Interviewer: The target is the ribonuclease P protein component from Bacteroidota: MGLSFPKKEKLKSKKLIDQLFVEGKSVSNYPIKLIYLKTELPFDVPVQAGFTVPKKNFKSAVKRNRIKRLMRESYRLNKALVFNNSKGSFAFLFLYLGKEMPDYSLVEKNLKAALHKFKKKIEDE

The starting nanobody, numbered sequentially along its chain, is: QVQLQESGGGLVQPGGSLRLSCAASGFNFEYEDMYWVRQAPEKGLEWVSTIHGFIDKTYYKESVKGRFTVSRDNAKNTLYLQMNSLKPEDAAQYYCATDLDPRNLENSGYRGQGTQVTVSS

Predicted structure:
């Protein structure tokens, strides 16, 4: 039912993205890395998520944007895994670490695995 | 199993330079975030620098920015900290770390035994 990815769930704050890189924890399931930070969010949502592809591995903006769309779609369809957590609100940043163009199946499998690792990490705290 | 070994510490004069190394094994070094933290006598651990895995983003404690440079060589599984213009307040045991929670330095991550940096006039 809640498979949309509305504006209020999108991580846009430069300040919060910078905090993620400085203070965030991470989990990985290669080629997907998730950096996460427990923090207050500007809206009443459990998660704000963003997606990035390092220019180091992909010089073409077209290719980077395609990979971002694959990650965004995978997250949108699987966000229920993390939306009803009892540990608070989080900022997420997903990174694609692969050096080759992925298909959706590869992205979805590994992004879902990263979400499961996140759940385990926060339950163990 | 994660193993980290720091080296390159020593005694330098104020204004001097040192380059610390951290040999890493037992994990996928290229993908992991790496950190430098330090501990002066009678003080807690203090974050110094971060270099994120795969991306070229580095971050520094304000008091060392412009003087310290973190870098990594993925072919050698080695993390570096170039320390220039050293001050007496930089004297500390320096540790490299991975899997660190920057909000909880004392009770998170893996770090090696450290290497001592002493700055004396």
């Amino acid at each position: 039912m809640g498979l949309s990815f509305p504006k209020k769930e999108k991580l846009k704050s430069k300040k919060l993205i910078d905090q993620l890189f400085v203070e965030g924890k991470s989990v990985s399931n290669y080629p997907i890395k998730l950096i996460y930070l427990k923090t207050e969010l500007p809206f009443d949502v459990p998660v704000q998520a963003g997606f990035t592809v390092p220019k180091k591995n992909f010089k073409s903006a077209v290719k980077r944007n395609r990979i971002k769309r694959l990650m965004r779609e995978s997250y949108r369809l699987n966000k229920a895994l993390v939306f009803n957590n009892s540990k608070g609100s989080f900022a997420f940043l997903f990174l694609y670490l692969g050096k080759e163009m992925p298909d959706y199946s590869l992205v979805e499998k590994n992004l879902k695995a990263a979400l499961h690792k996140f759940k385990k990490k926060i339950e163990d705290e | 199993q994660v193993q980290l070994q720091e080296s390159g510490g020593g005694l330098v004069q104020p204004g001097g330079s040192l380059r610390l190394s951290c040999a890493a094994s037992g994990f996928n070094f290229e993908y992991e975030d790496m950190y430098w933290v330090r501990q002066a006598p009678e003080k807690g651990l203090e974050w110094v620098s971060t270099i994120h895995g795969f991306i070229d983003k580095t971050y520094y404690k304000e008091s060392v920015k412009g003087r310290f440079t973190v870098s990594r060589d993925n072919a050698k599984n080695t993390l570096y900290l170039q320390m220039n213009s050293l001050k007496p307040e930089d004297a500390a045991q320096y540790y490299c770390a991975t899997d660190l929670d920057p909000r909880n330095l004392e009770n998170s991550g893996y770090r090696g035994q450290g290497t001592q940096v002493t700055v004396s006039s």

Designer: All the structures and binding effects discussed here are computed predictions rather than measurements.

Interviewer: If the starting nanobody acquires Asp101Ile and Pro102Arg, which way does binding move?

Designer: Downward, the prediction says. The CDR3 loop trades an acid and a rigid proline for a hydrophobic side chain and a positive charge. Neither design has a reliable placement on the target, so contacts cannot explain the drop.

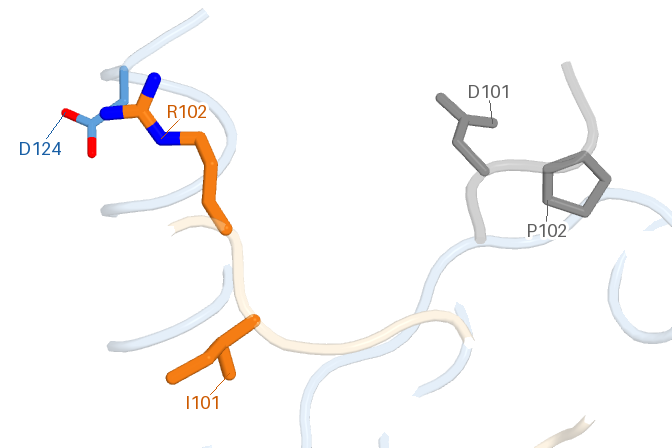
Asp101Ile and Pro102Arg near target Asp124, with the old binder overlaid on the new pose, old side chains gray, new ones orange and target residues blue. Here and below, any dashes link polar atoms that lie close in one sampled model; only those that persist from model to model count as bonds in the text.

Interviewer: How is binding affected by Tyr31Phe and Asp101Pro?

Designer: Negatively, in the model. CDR1 loses a hydroxyl, and CDR3 exchanges a charge for a constrained backbone. The pose is still uncertain, and so is the cause.

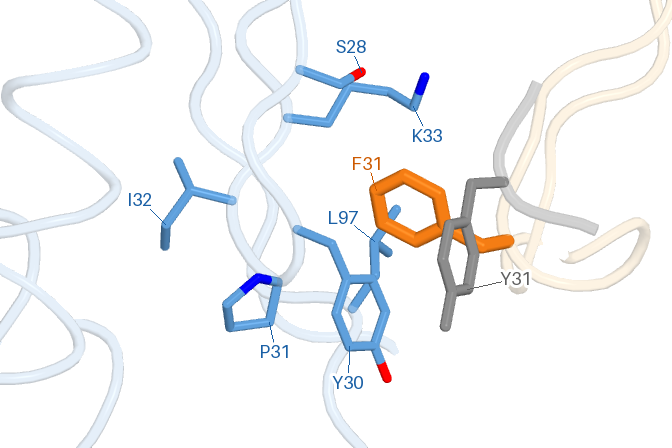
Tyr31Phe beside target Tyr30, Lys33 and Leu97.

Interviewer: How does the mutant with Tyr31Asn and Arg103Gln fare against the starting design?

Designer: It is predicted to fare worse. Neutral amides replace a CDR1 ring and a CDR3 charge, but there are no dependable contacts to interpret.

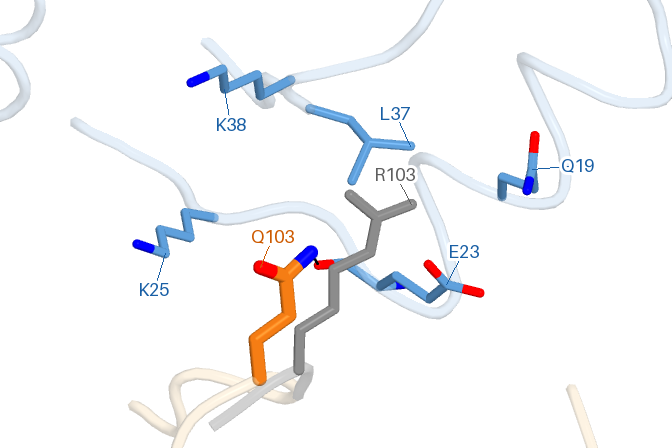
Arg103Gln beside target Glu23, Leu37 and Lys38.

Interviewer: Suppose it takes Glu30Asp, Gly53Ile and Arg103His. Where does binding go?

Designer: Downward, most likely. All three loops change, with flexible Gly53 in CDR2 becoming bulky. No trustworthy pose emerges to explain the result, and the starting design stays.

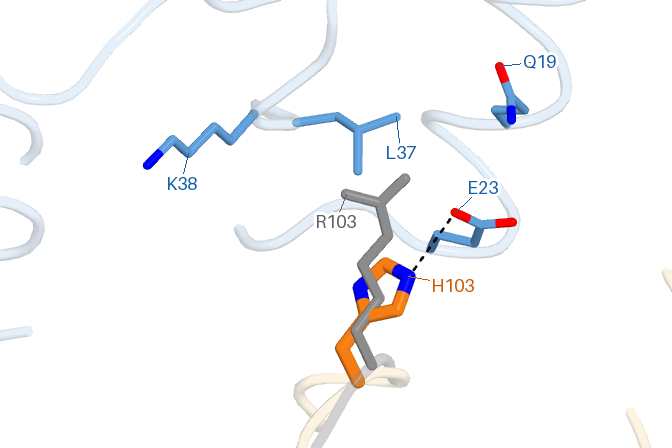
Arg103His near target Gln19, Glu23 and Leu37.

Interviewer: What does Tyr59Val do to binding?

Designer: It improves predicted binding, making this the best design so far. The nanobody now has a credible pose, with Val59 in CDR2 resting against target Val22. A compact hydrophobic side chain may fit there more easily than tyrosine's ring.

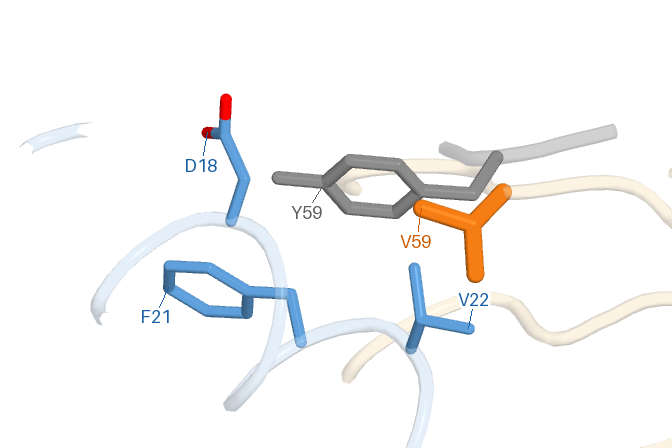
Tyr59Val beside target Phe21 and Val22.

Interviewer: How does a mutant adding Tyr31Arg, His52Ser and Arg103Gln compare?

Designer: It fares far worse in the prediction, and its placement becomes uncertain. Beforehand, Tyr31 lies against target Tyr30 and Leu97, while His52 touches target Phe21 and hydrogen-bonds to its backbone. Arg103 forms a salt bridge with target Glu23. Disrupting any of these could contribute.

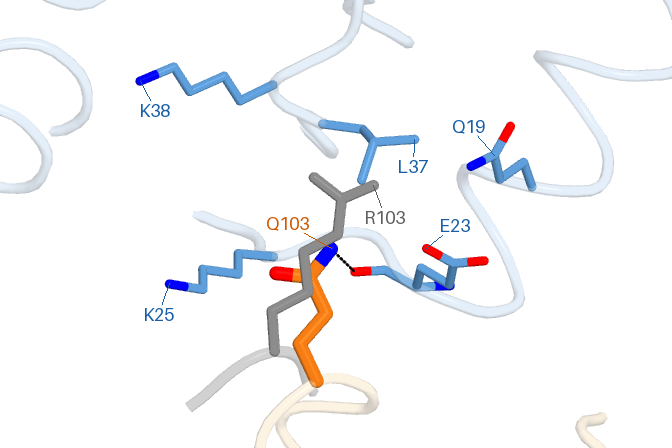
Arg103Gln with target Glu23, Lys25 and Leu37.

Interviewer: If the best design so far acquires Gly53Ser, which way does binding move?

Designer: Probably nowhere; the prediction stays about flat. Glycine only grazes target Lys33, whereas serine hydrogen-bonds to it. However, binder Tyr31 loses target Leu97 and binder Phe54 loses target Asn57, perhaps cancelling the gain. This mutant is set aside.

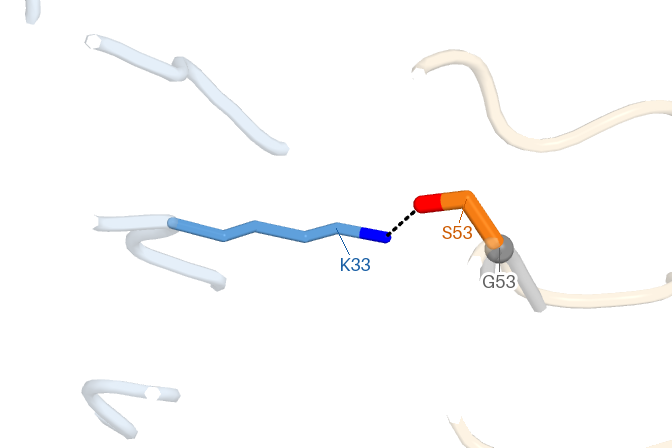
Gly53Ser beside target Lys33.

Interviewer: How is binding affected by Gly53Ser together with Lys57Leu and Pro102Val?

Designer: Positively, by prediction, and all three carry forward. Ser53 hydrogen-bonds to target Lys33 through both side chain and backbone. Leu57 keeps lysine's contact with target Phe21, and an uncharged side chain plausibly suits that ring better. Val102 gives up proline's contact with target Glu23 and just brushes target Val22. Serine alone is neutral, so the other two probably matter, though their shares are unclear.

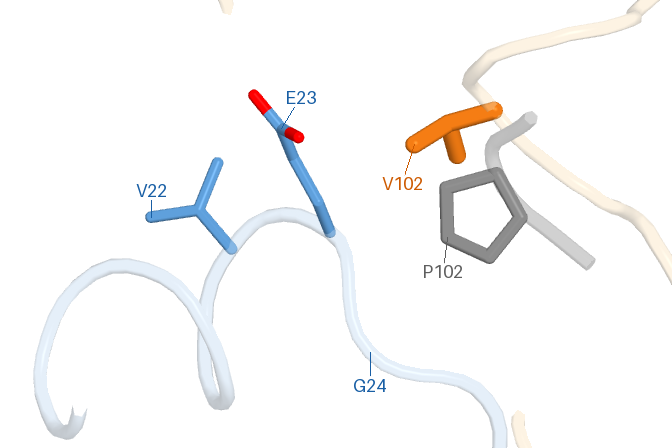
Pro102Val near target Val22, Glu23 and Gly24.

Interviewer: How does the mutant with His52Trp, Ile55Trp and Asp99Gln fare?

Designer: It is expected to fare better, and becomes the best design so far. Trp52 preserves histidine's interactions with target Phe21, and its larger ring also reaches target Lys33 and Ile35. Trp55 keeps target Leu95 and adds target Phe21 and Pro54. Gln99 forfeits a salt bridge to target Lys121, while binder Asp101 gains one to target Lys25. Broader hydrophobic coverage may explain the net gain.

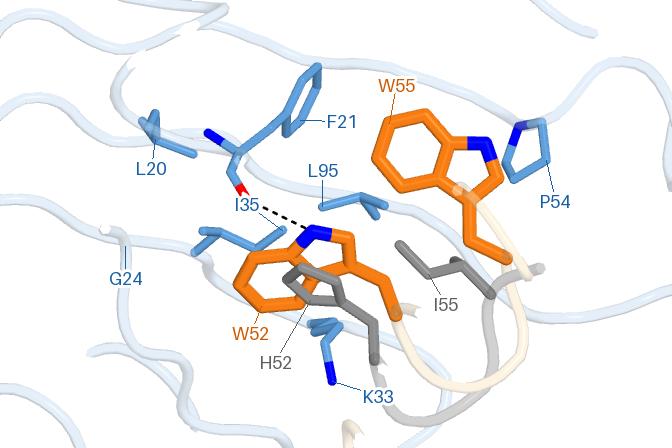
His52Trp and Ile55Trp among target Phe21, Ile35, Pro54 and Leu95.

Interviewer: With Phe54Gly and Trp55Ile added, where would binding head?

Designer: Upward, most likely, and both are kept. Gly54 loses the ring's contacts with target Tyr30 and Leu97 but retains the backbone hydrogen bond to target Lys56. Ile55 lets go of target Phe21 while holding target Pro54 and Leu95, and binder Trp52 gains target Lys25. These contacts don't readily explain an improvement; less bulk may let CDR2 settle more comfortably.

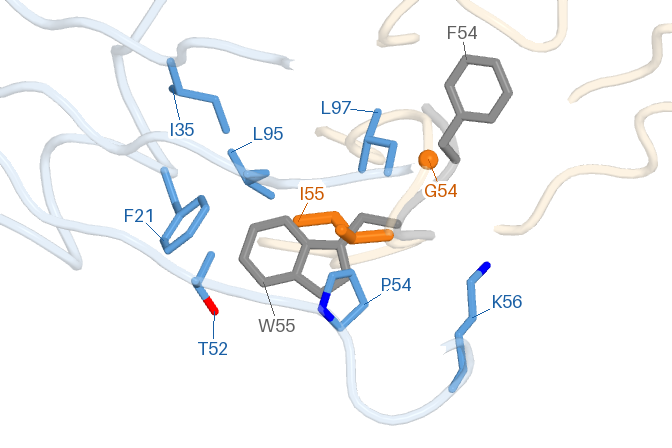
Phe54Gly and Trp55Ile near target Pro54, Lys56, Leu95 and Leu97.

Interviewer: What is the effect of Asp33Thr, Asp101Glu and Val102Leu?

Designer: Strongly negative in the model, with no reliable pose left. Threonine cannot reproduce the salt bridge from Asp33 in CDR1 to target Lys33. The other substitutions lengthen side chains that sit against target Lys25 and Glu23, so lost charge, poor fit or both could be responsible.

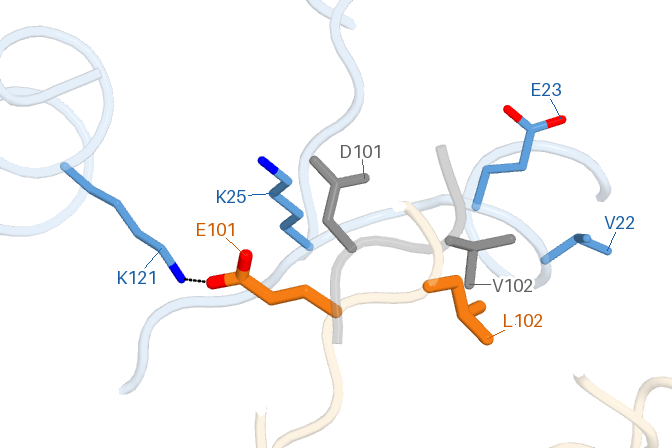
Asp101Glu and Val102Leu near target Glu23 and Lys25.

Interviewer: How does the mutant with Asp33Ser, Ser53Met and Asp56Leu compare with the best design so far?

Designer: It is predicted to fare far worse. Position 33 loses its salt bridge to target Lys33 and hydrogen bond to target Ser26, and position 56 loses its salt bridge to target Lys56. Met53 touches target Leu97 instead of bonding to target Lys33. Those lysines seem to need polar partners.

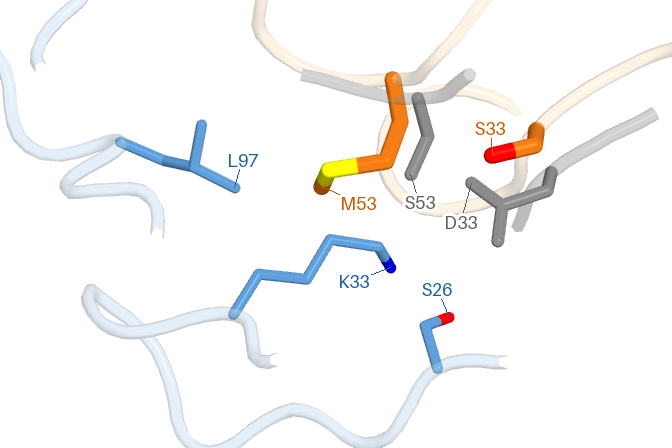
Asp33Ser and Ser53Met with target Ser26, Lys33 and Leu97.

Interviewer: If Trp52His is the only substitution, which way does binding move?

Designer: Downward, the model suggests. Histidine keeps both interactions with target Phe21 but loses target Gly24, Lys25 and Ile35. This isolates position 52 and suggests that tryptophan's advantage lies in its broad surface, since either ring supplies the hydrogen bond.

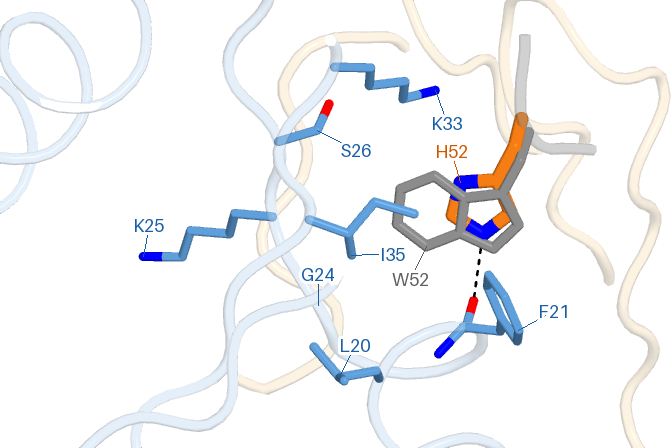
Trp52His among target Phe21, Gly24, Lys25 and Ile35.

Interviewer: How is binding affected by Arg103Asp?

Designer: Predicted binding falls sharply. Arginine pairs with target Glu23, lies against target Leu37 and hydrogen-bonds to the backbone of target Lys38. Aspartate loses all of that and pairs with target Lys25 instead. Even with another new salt bridge, from binder Glu30 to target Lys99, the short acid apparently cannot replace arginine's reach and charge.

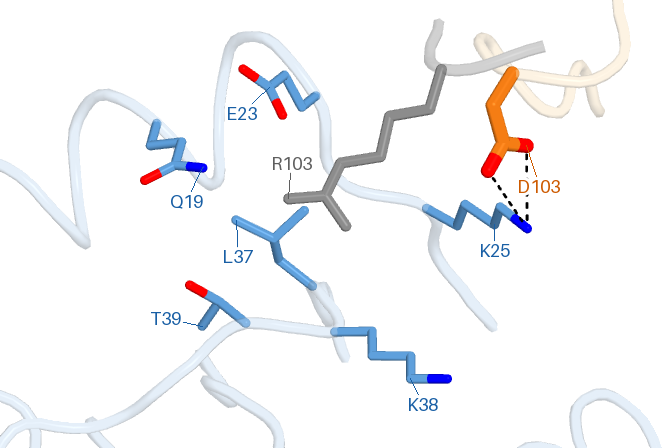
Arg103Asp with target Glu23, Lys25, Leu37 and Lys38.

Interviewer: How does the mutant carrying Asp33Tyr, Trp52Ser and Leu57Phe fare?

Designer: Far worse, as computed, and it cannot be placed with confidence. It removes the acid facing target Lys33 and the large ring covering target Phe21 and Ile35, while enlarging another side chain against that phenylalanine. The individual effects cannot be separated.

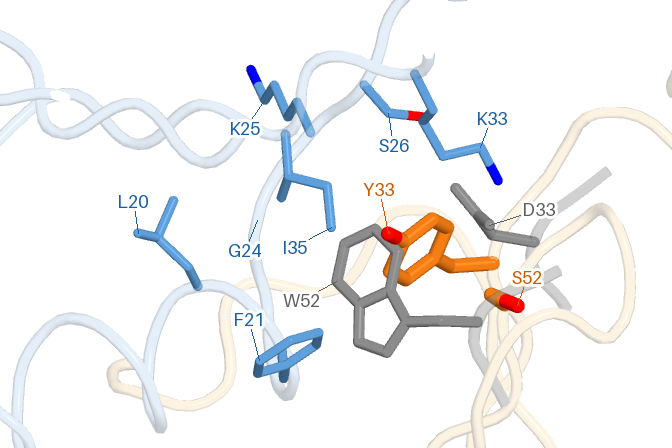
Asp33Tyr and Trp52Ser near target Phe21, Ser26, Lys33 and Ile35.

Interviewer: Suppose the best design so far takes Tyr35Phe, Val102Arg and Arg103Tyr. Where does binding go?

Designer: Steeply downward, most likely. Tyr103 rests on target Lys25, abandoning arginine's contacts with target Glu23, Leu37 and Lys38. Arg102 doesn't take over: it loses valine's contact with target Glu23 and merely skims target Val22. Phe35 loses a faint touch on target Gly24. The result is consistent with arginine being needed specifically at 103.

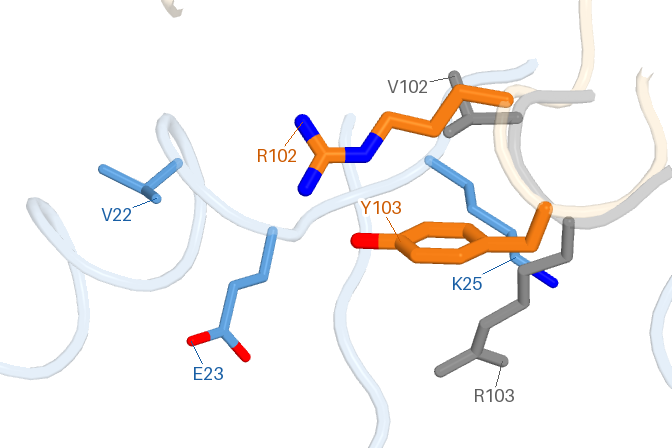
Val102Arg and Arg103Tyr near target Val22, Glu23 and Lys25, with the old binder overlaid on the new pose.

Interviewer: What do Tyr35His and Val59Leu do to binding?

Designer: They weaken it, according to the prediction. His35 has no stable contact where tyrosine grazes target Gly24. Val59 sits against target Phe21, whereas Leu59 only brushes it and target Val22, and binder Trp47 also loses that valine. Leucine may fit less neatly, though His35 could share the blame.

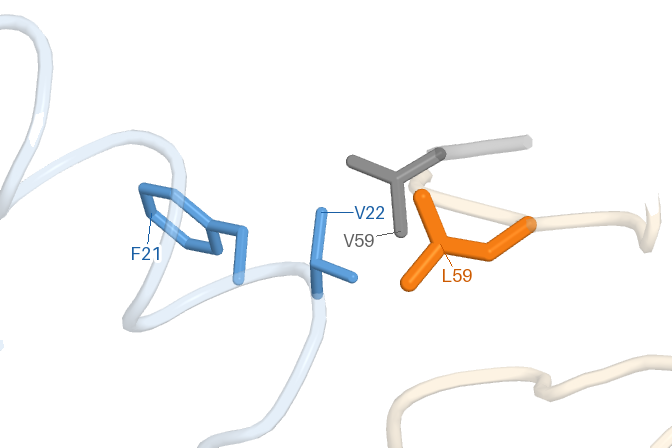
Val59Leu beside target Phe21 and Val22.

Interviewer: Which design comes out best overall?

Designer: The one reached with Phe54Gly and Trp55Ile, which is predicted to bind far better than the start, with a confidently modelled interface. It carries His52Trp, Gly53Ser, Phe54Gly, Lys57Leu, Tyr59Val, Asp99Gln and Pro102Val, with position 55 back to isoleucine: QVQLQESGGGLVQPGGSLRLSCAASGFNFEYEDMYWVRQAPEKGLEWVSTIWSGIDLTVYKESVKGRFTVSRDNAKNTLYLQMNSLKPEDAAQYYCATQLDVRNLENSGYRGQGTQVTVSS

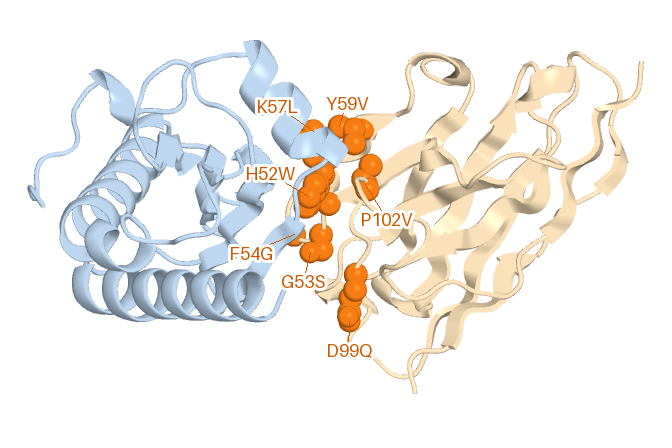
The whole complex, with the target pale blue, the binder pale orange and side chains that differ from the start as orange spheres.

Interviewer: What does this target want from a binder?

Designer: The predictions favor hydrophobic cover for target Phe21, from a broad Trp52 and aliphatic Leu57 and Val59. Around that, framework Trp47 meets target Val22, and binder Ile55, next to a small Gly54, meets target Pro54 and Leu95.

They also favor matched polar partners: binder Asp33 and Ser53 for target Lys33, binder Asp56 for target Lys56, binder Asp101 for target Lys25, and binder Arg103 for target Glu23. They argue most directly against shrinking Trp52, reversing the charge at 103 or keeping tyrosine at 59. Less directly, since those substitutions come in groups, they argue against removing the acids at 33 and 56.